Fitting a nanobody to a P-II family nitrogen regulator

How does a binder cover a surface where nonpolar side chains lie among charges of both signs? This largely helical site on a P-II family nitrogen regulator mixes alanine, valine, leucine and phenylalanine with acids, arginines and a histidine. Burying nonpolar groups is generally favorable, while burying a charge without a partner is costly.

Target sequence: MKLVTAIIRAQELDTARRALAAFHAPGLTVSTLLAASLWNRHLEVYRATVLVADLVPRLRIDVLARDEDAEDLALVLARIGSGGGGPGRARGGDDTVRVWVSRVETVVRVRTGERGEAAV

Starting nanobody: QLQLVESGGGLVQPGGSLRLSCAASGFEFFASLLAWVRQPHGKGLEYIATIRGASGTKYYSDSVKGRFTISRDNAKNTLYLQMNSLKPEDTAMYYCARLRRGDGPSIDYKGQGTQVTVSS

A model of the two together, with the target as the first chain:
């Protein structure tokens, strides 16, 4: 079992939900958060107006997946997190979005008591 | 509206080649698990090849492995099947399909099909 996690922008949520439906994902968890990129040069410029601007609101999506589906799902979410836009540089330097895959030792479906891949 | 439209079928001699195409619309193509299935006249469906969306991982049935190649172009929302070394046993209606993920293969939606006939 794997957990696929993506940080996306709020405007990308509808696209993510449609893609997850087409993927036949069992469901998703959405969390709100503040994210920062440590590679953002605003920290190096040190302007008073950027003290709060380095933290930006983002959404976290978590999806449980079978081992054989996890890489494919991660690439789907990574495509969505790229904004779907052209090769433009409108968001240059913004490194607050990522996708990663974690190993999950135990999953229990609370309603049925099913464990492991049967719980998904 | 979800659509899968197959093309490229026809009459070919044994040992010949054909390339099938499937134009898709109305769903997030790049997230979908896609397949070619075939139905010989008077017989059941046979799953012959599958391809994952973003990762591109492929599966082939033993009956076509080494002779057929599945591929997809996510930019054009098109699924392909290259069929080489065709045999009379390959004569069937060929369908493009979107599969449900999970236990064993399950067709979510199937196109109307394109006929392939291999005969002298």
């Amino acid at each position: 079992m794997k957990l696929v996690t993506a940080i996306i922008r709020a405007q990308e949520l509808d696209t993510a939900r449609r893609a997850l439906a087409a993927f036949h994902a069992p469901g998703l968890t959405v969390s709100t958060l503040l994210a920062a990129s440590l590679w953002n040069r605003h920290l190096e410029v040190y302007r008073a107006t950027v003290l709060v601007a380095d933290l930006v609101p983002r959404l976290r999506i978590d999806v449980l997946a079978r081992d054989e589906d996890a890489e494919d799902l991660a690439l789907v979410l990574a495509r969505i997190g790229s904004g779907g836009g052209g090769p433009g540089r409108a968001r240059g330097g913004d490194d607050t979005v990522r996708v990663w895959v974690s190993r999950v030792e135990t999953v229990v479906r609370v309603r049925t008591g099913e464990r492991g891949e049967a719980a998904v | 509206q979800l659509q899968l439209v197959e093309s490229g079928g026809g009459l070919v001699q044994p040992g010949g080649s054909l390339r099938l195409s499937c134009a898709a619309s109305g769903f997030e193509f790049f997230a979908s698990l896609l397949a070619w299935v075939r139905q010989p006249h008077g017989k059941g469906l046979e799953y012959i090849a599958t391809i994952r969306g973003a990762s591109g991982t492929k599966y082939y049935s033993d009956s076509v492995k080494g002779r057929f190649t599945i591929s997809r172009d996510n930019a054009k929302n098109t699924l392909y099947l290259q069929m080489n070394s065709l045999k009379p046993e390959d004569t069937a209606m060929y369908y493009c399909a979107r599969l449900r993920r999970g236990d064993g293969p399950s067709i979510d939606y199937k196109g109307q099909g394109t006929q392939v006939t291999v005969s002298s």

Every structure and binding outcome here comes from computation rather than experiment. Residues are numbered sequentially along each chain, not by an antibody scheme. Each variant is compared with the baseline, the best design so far, and its changes are kept only if it becomes the new baseline.

Problem. Sort R100N+R101A into one of three bins: stronger binder, weaker binder, or no change.

Solution. A much weaker binder, by prediction. In the baseline, CDR3 Arg100 rests against target His24. Neighboring Arg101 lies against target Phe23, hydrogen-bonds to its backbone and forms salt bridges with Asp69 and Asp72. The variant cannot be placed reliably. Lost charge pairing is a plausible cause, though neither change is isolated.

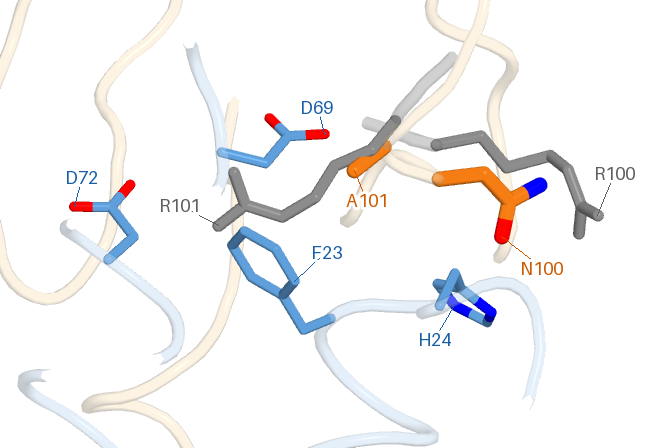
R100N and R101A with target Phe23, His24, Asp69 and Asp72, with old side chains in gray, new ones in orange and target residues in blue. These views use one predicted model apiece and draw its polar contacts as dashes; only those that persist from model to model count as bonds in the text.

Problem. Is binding to the target diminished in the A31M+S55Q variant?

Solution. Yes, predicted binding is greatly diminished. CDR1 Ala31 fits against target Ala19 and Val76, and CDR2 Ser55 makes a backbone hydrogen bond to target Asp72. Methionine may be too large for its space, but no dependable structure shows this.

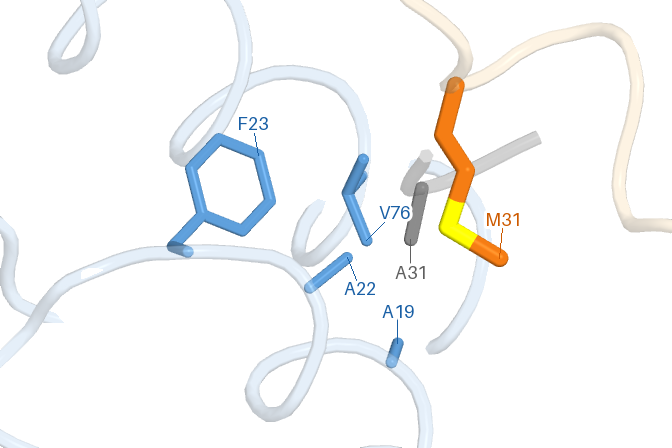
A31M with target Ala19, Ala22, Phe23 and Val76.

Problem. Would D103E tighten or loosen the grip on the target?

Solution. Neither, the prediction suggests, so the baseline stands. Binder Asp103 forms a salt bridge with Arg66 in a target loop, whereas the longer glutamate only grazes it. That bridge seems to contribute little.

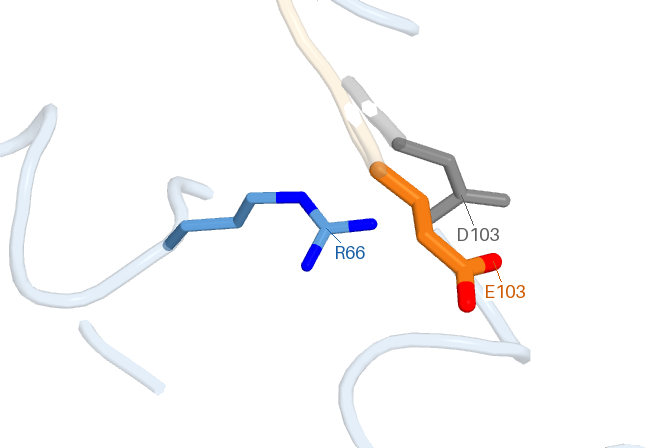
D103E with target Arg66.

Problem. For A31V+S32V+R98G, indicate the direction of any change in binding.

Solution. Downward: modelled binding deteriorates sharply. CDR1 Ser32 and CDR3 Arg98 only skim the target around Ala22, while Ala31 sits directly against it. No reliable complex emerges. Valine may crowd position 31, or glycine may make CDR3 too flexible.

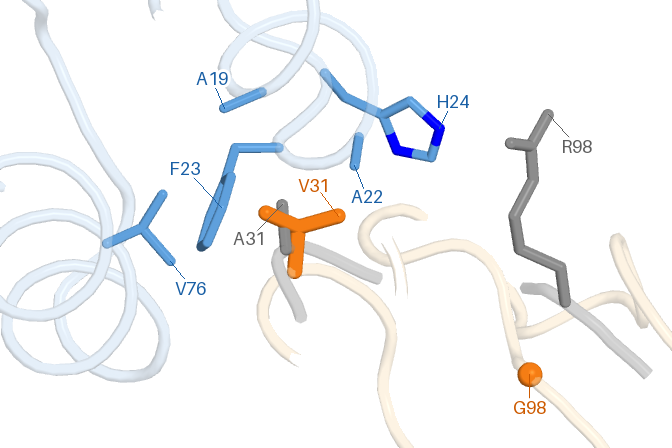
A31V and R98G with target Ala19, Ala22, His24 and Val76.

Problem. Does E28L make a stronger binder, a weaker binder, or no change?

Solution. A weaker binder, as computed. CDR1 Glu28 touches target Arg18 and Ala19 and pairs with the arginine's charge. Leucine cannot form that salt bridge, which may matter in this baseline, although its own placement is uncertain.

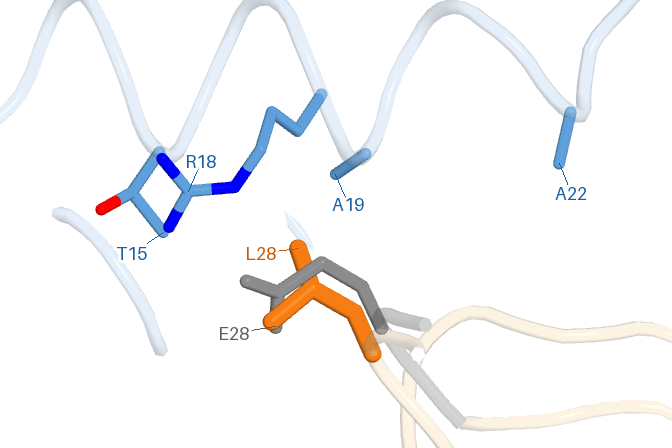
E28L with target Thr15, Arg18, Ala19 and Ala22.

Problem. Is binding diminished by A31V+R52S+R98Y?

Solution. Yes, severely in the prediction. CDR2 Arg52 bridges to target Asp69 and touches Asp72, and serine has neither its charge nor its reach. Valine adds bulk near target Ala19 and Val76, and tyrosine replaces a marginal contact. Without a trustworthy structure or single changes, these effects cannot be separated.

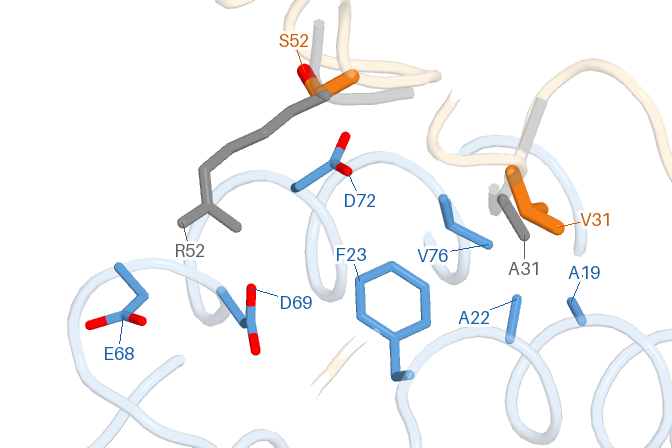
A31V and R52S with target Ala19, Asp69, Asp72 and Val76.

Problem. Would G102K tighten or loosen the grip?

Solution. It is predicted to loosen it. Binder Gly102 just reaches target Arg66, so lysine could bring like charges together. The variant's binding geometry is too uncertain to confirm this.

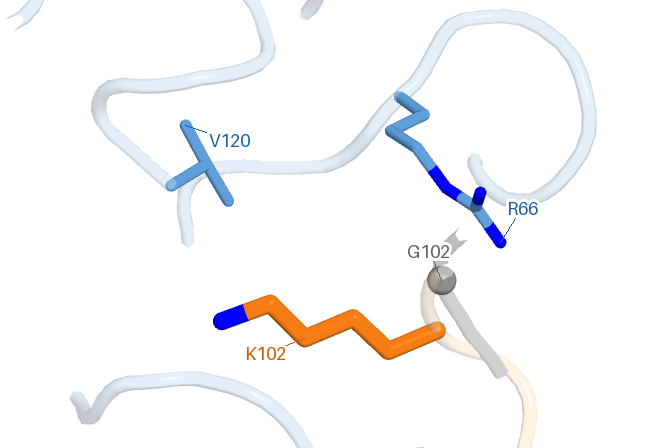
G102K with target Arg66 and Val120.

Problem. In which direction, if any, does G53Y+R98E move binding?

Solution. Downward: computed binding deteriorates. CDR2 Gly53 lightly touches target Asp72, as binder Arg98 does target Ala22 and His24. The new contacts are unresolved, and either the bulky ring or the charge reversal could be responsible.

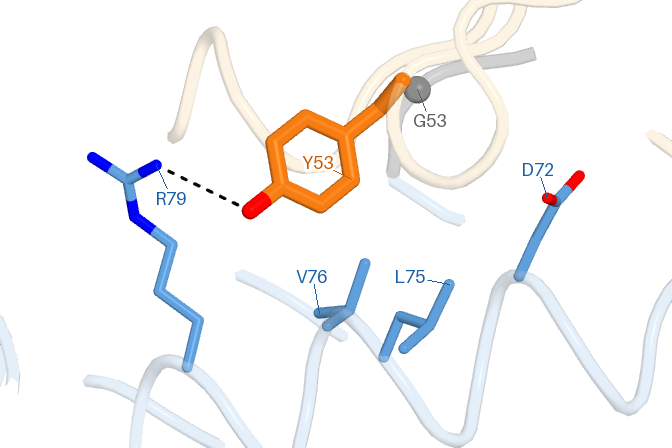
G53Y with target Asp72, Leu75, Val76 and Arg79.

Problem. Classify E28D+F30V+S55D as stronger, weaker or unchanged.

Solution. Far weaker, by prediction, with no convincing bound arrangement. CDR1 Phe30 covers target Val76, Arg79 and Ile80, a patch that valine probably cannot span. The other changes shorten the acid facing target Arg18 and put a negative charge near target Asp72, so all three may contribute.

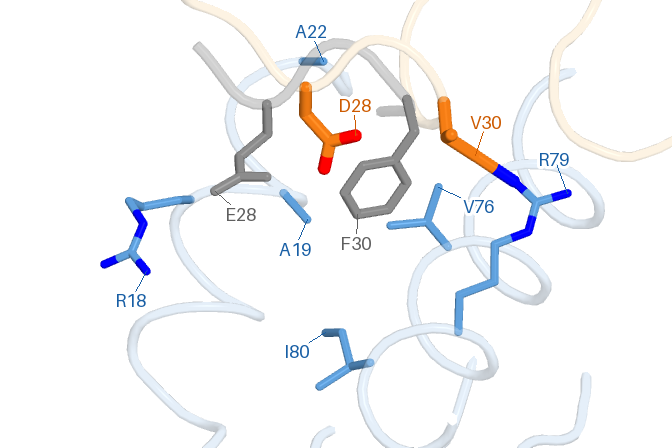
F30V and E28D with target Arg18, Val76, Arg79 and Ile80.

Problem. Is binding diminished in the L99D variant?

Solution. Yes, it is expected to be. CDR3 Leu99 has only a glancing contact with target His24, and the variant has no reliable placement, so contacts do not explain the loss.

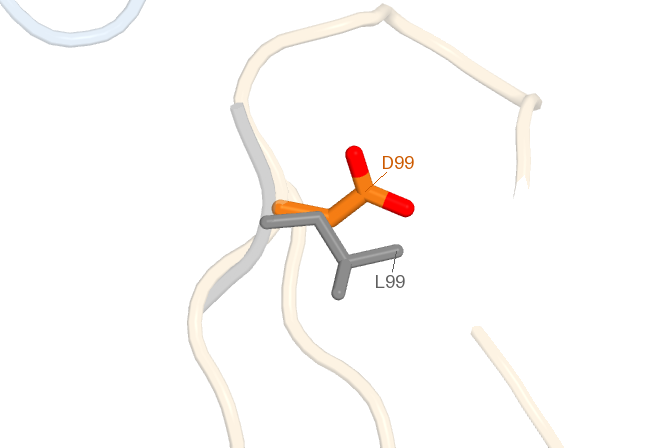
L99D, with no target residue near enough to be drawn.

Problem. Would G53V+G102Q tighten or loosen the grip?

Solution. Likely neither, as modelled, and the baseline stays. Both new side chains reach target Phe23 and Asp72, and binder Ser55 gains a hydrogen bond to Asp72. Binder Arg52 switches its salt bridge from Asp69 to Asp72. However, binder Ala54 loses its hold on target Asp72 and Val76, and Arg101 approaches the like charge of target Arg66. Gains and losses appear to cancel.

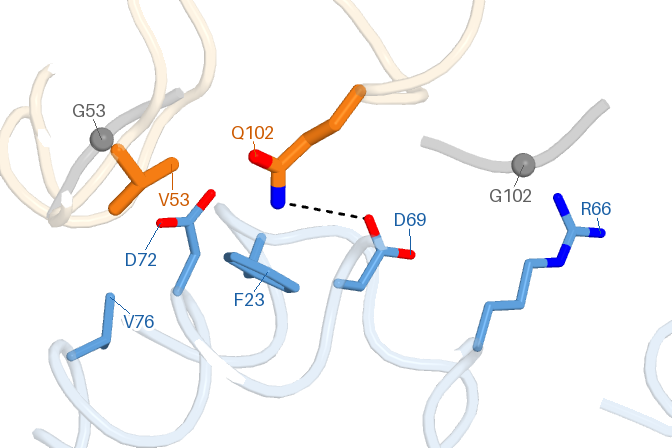
G53V and G102Q with target Phe23, Arg66, Asp69, Asp72 and Val76.

Problem. For G53A, indicate the direction of any change in binding.

Solution. Upward: predicted binding improves, giving a new baseline. Where glycine merely brushes target Asp72, Ala53 makes a backbone hydrogen bond to it, and binder Phe30 also reaches target Ala19. Alanine restricts the backbone with little added bulk, which may steady CDR2 against the acid.

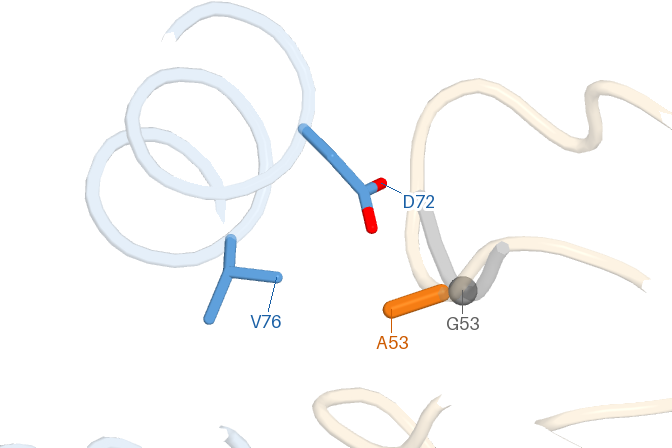
G53A with target Asp72 and Val76.

Problem. Sort E28L+D108E: stronger binder, weaker binder, or no change?

Solution. A weaker binder in the model. Leu28 still touches target Arg18 and Ala19 but lacks the salt bridge. Binder Asp108 hydrogen-bonds to target His24, whereas Glu108 finds no steady partner and binder Arg100 bonds to the histidine instead. Binder Phe30 and Ala31 lose some nonpolar contact, and Asp103 nears the like charge of target Glu68. The cost may be spread across these shifts.

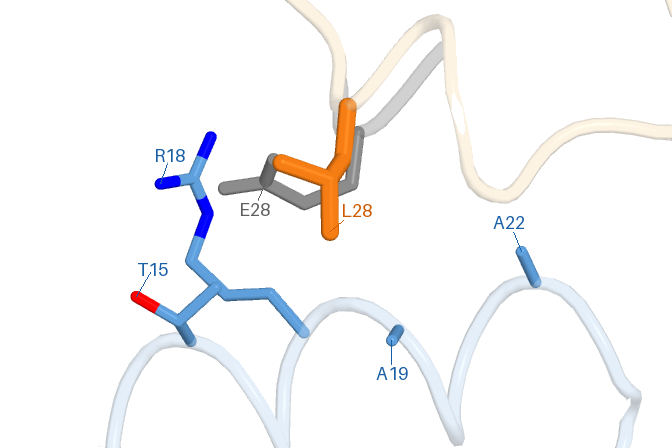
E28L with target Thr15, Arg18, Ala19 and Ala22.

Problem. Is binding diminished in the S32Y+D103P+D108E variant?

Solution. No; predicted binding is enhanced, and all three changes enter the baseline. Tyr32 settles against target Ala22, which serine hardly reaches. Pro103 gives up the salt bridge to target Arg66 but removes an acid near target Glu117. Here Glu108 does hydrogen-bond to target His24, and binder Arg101 gains a bond to the Ala22 backbone. These gains apparently outweigh some lost packing at binder positions 28, 30 and 31.

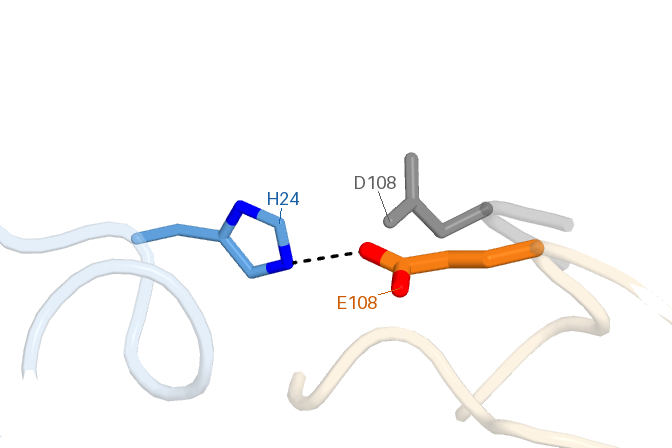
D108E with target His24.

Problem. Would E28Y+G102W tighten or loosen the grip?

Solution. Loosen it, according to the prediction. Tyr28 lies against target Thr15 and Arg18, and Trp102 against Arg66. The salt bridge to Arg18 disappears, as does the packing of binder Arg101 against target Asp69. Extra aromatic contact seems not to compensate.

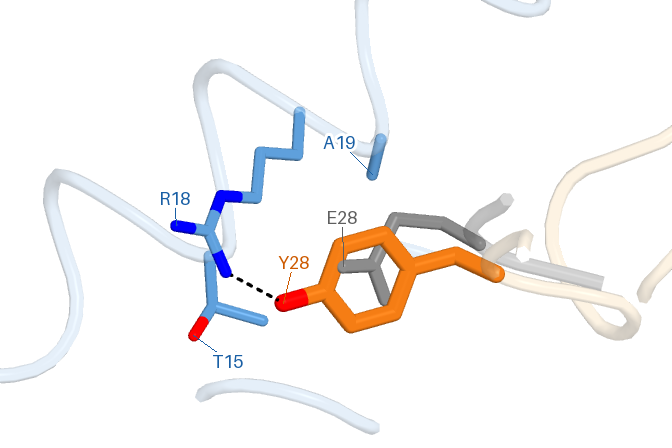
E28Y with target Thr15, Arg18 and Ala19.

Problem. Which way, if any, does binding move with E28L+S55T?

Solution. Upward: computed binding improves, and this becomes the baseline. Leu28 trades the salt bridge for contact along target Thr15, Arg18 and Ala19. Thr55 keeps the backbone hydrogen bond to target Asp72 and adds packing against Glu71 and Asp72. Since E28L is unfavorable alone in the starting design and also alongside D108E, either threonine supplies the gain or leucine fits better in this altered interface.

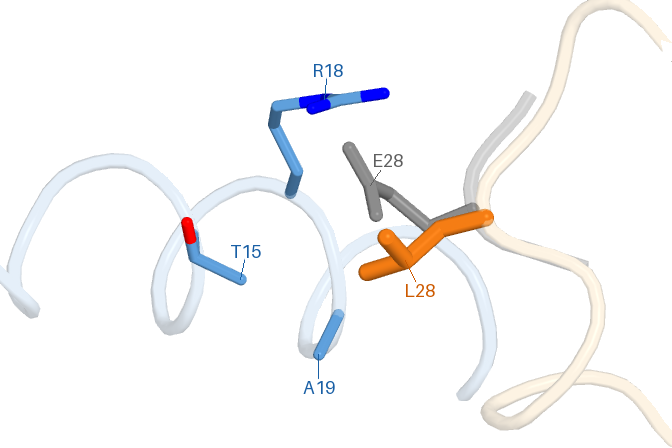
E28L with target Thr15, Arg18 and Ala19.

Problem. Is T55Q+R101N+G102F a stronger binder, a weaker binder, or no different?

Solution. A far weaker binder, as modelled. Asn101 hydrogen-bonds to target Arg66 and Asp69 but cannot replace arginine's salt bridges to Asp69 and Asp72. Gln55 loses steady contact, and binder Ala53 and Ala54 lose their backbone bonds to Asp72. Phe102 reaches target His24 and binder Arg52 pairs with Asp72, apparently too little to repair the network.

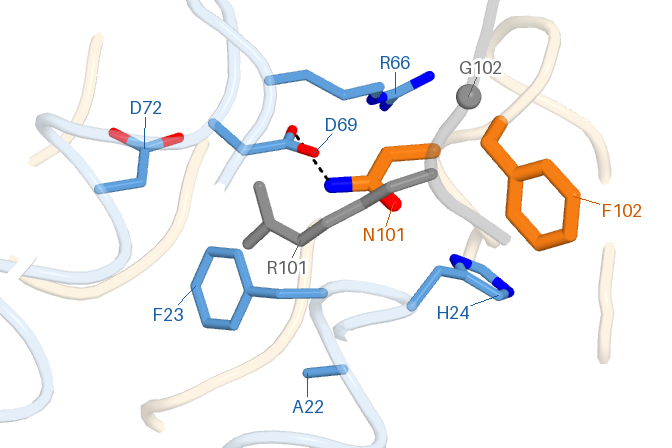
R101N and G102F with target Phe23, His24, Arg66, Asp69 and Asp72.

Problem. Is binding diminished by Y32S+P103N?

Solution. Yes, predicted binding falls steeply. Ser32 loses tyrosine's contact with target Ala22, and binder Arg100 loses its hydrogen bond to His24, although Asn103 gains one to target Arg66. This supports the value of Tyr32 and Pro103 as a pair without separating them.

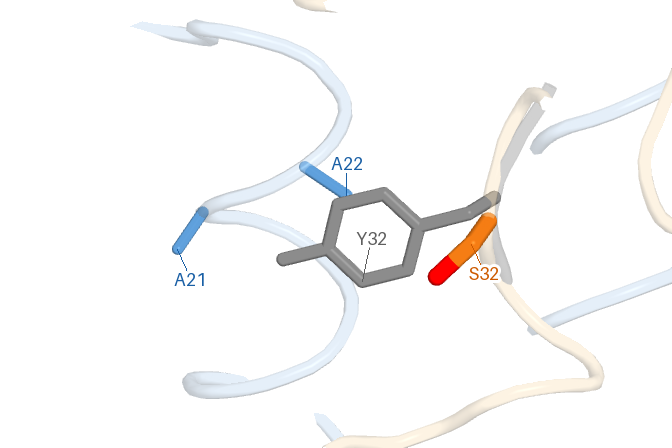
Y32S with target Ala21 and Ala22.

The best design overall carries E28L+S32Y+G53A+S55T+D103P+D108E. It is predicted to bind far better than the starting nanobody, and its interface is modelled with confidence.

Final nanobody: QLQLVESGGGLVQPGGSLRLSCAASGFLFFAYLLAWVRQPHGKGLEYIATIRAATGTKYYSDSVKGRFTISRDNAKNTLYLQMNSLKPEDTAMYYCARLRRGPGPSIEYKGQGTQVTVSS

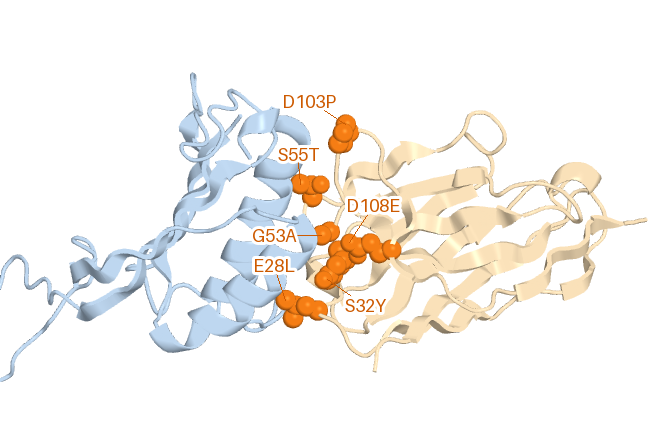
The final complex, with the target in pale blue, the binder in pale orange and side chains that differ from the start as orange spheres.

The predictions favor a binder that meets target Asp69 and Asp72 with positive charge and backbone hydrogen bonds. Binder Arg52 and Arg101 supply the charge, and the compact CDR2 run of Ala53, Ala54 and Thr55 supplies the backbone. Target His24 takes polar partners, here Arg100 and Glu108.

On the neighboring helical surface, they favor a close nonpolar fit from CDR1: Phe30 over target Val76, Arg79 and Ile80, a small Ala31 against Ala19, and Tyr32 against Ala22, accompanied by Pro103 elsewhere in the binder. Position 28 is less settled, since leucine is favored only in a variant that also carries Thr55.

The predictions argue against removing the interface arginines, enlarging binder position 31, shrinking 30 or 32, or putting glutamine or aspartate at 55, although that evidence comes from combined changes. Lysine at 102 and aspartate at 99 are each unfavorable alone, and every variant with an aromatic ring at 102 or a replacement for Arg98 fares worse. A residue that scarcely meets the target is therefore not always free to change, and added contact is favored only where the network around the target's aspartates survives.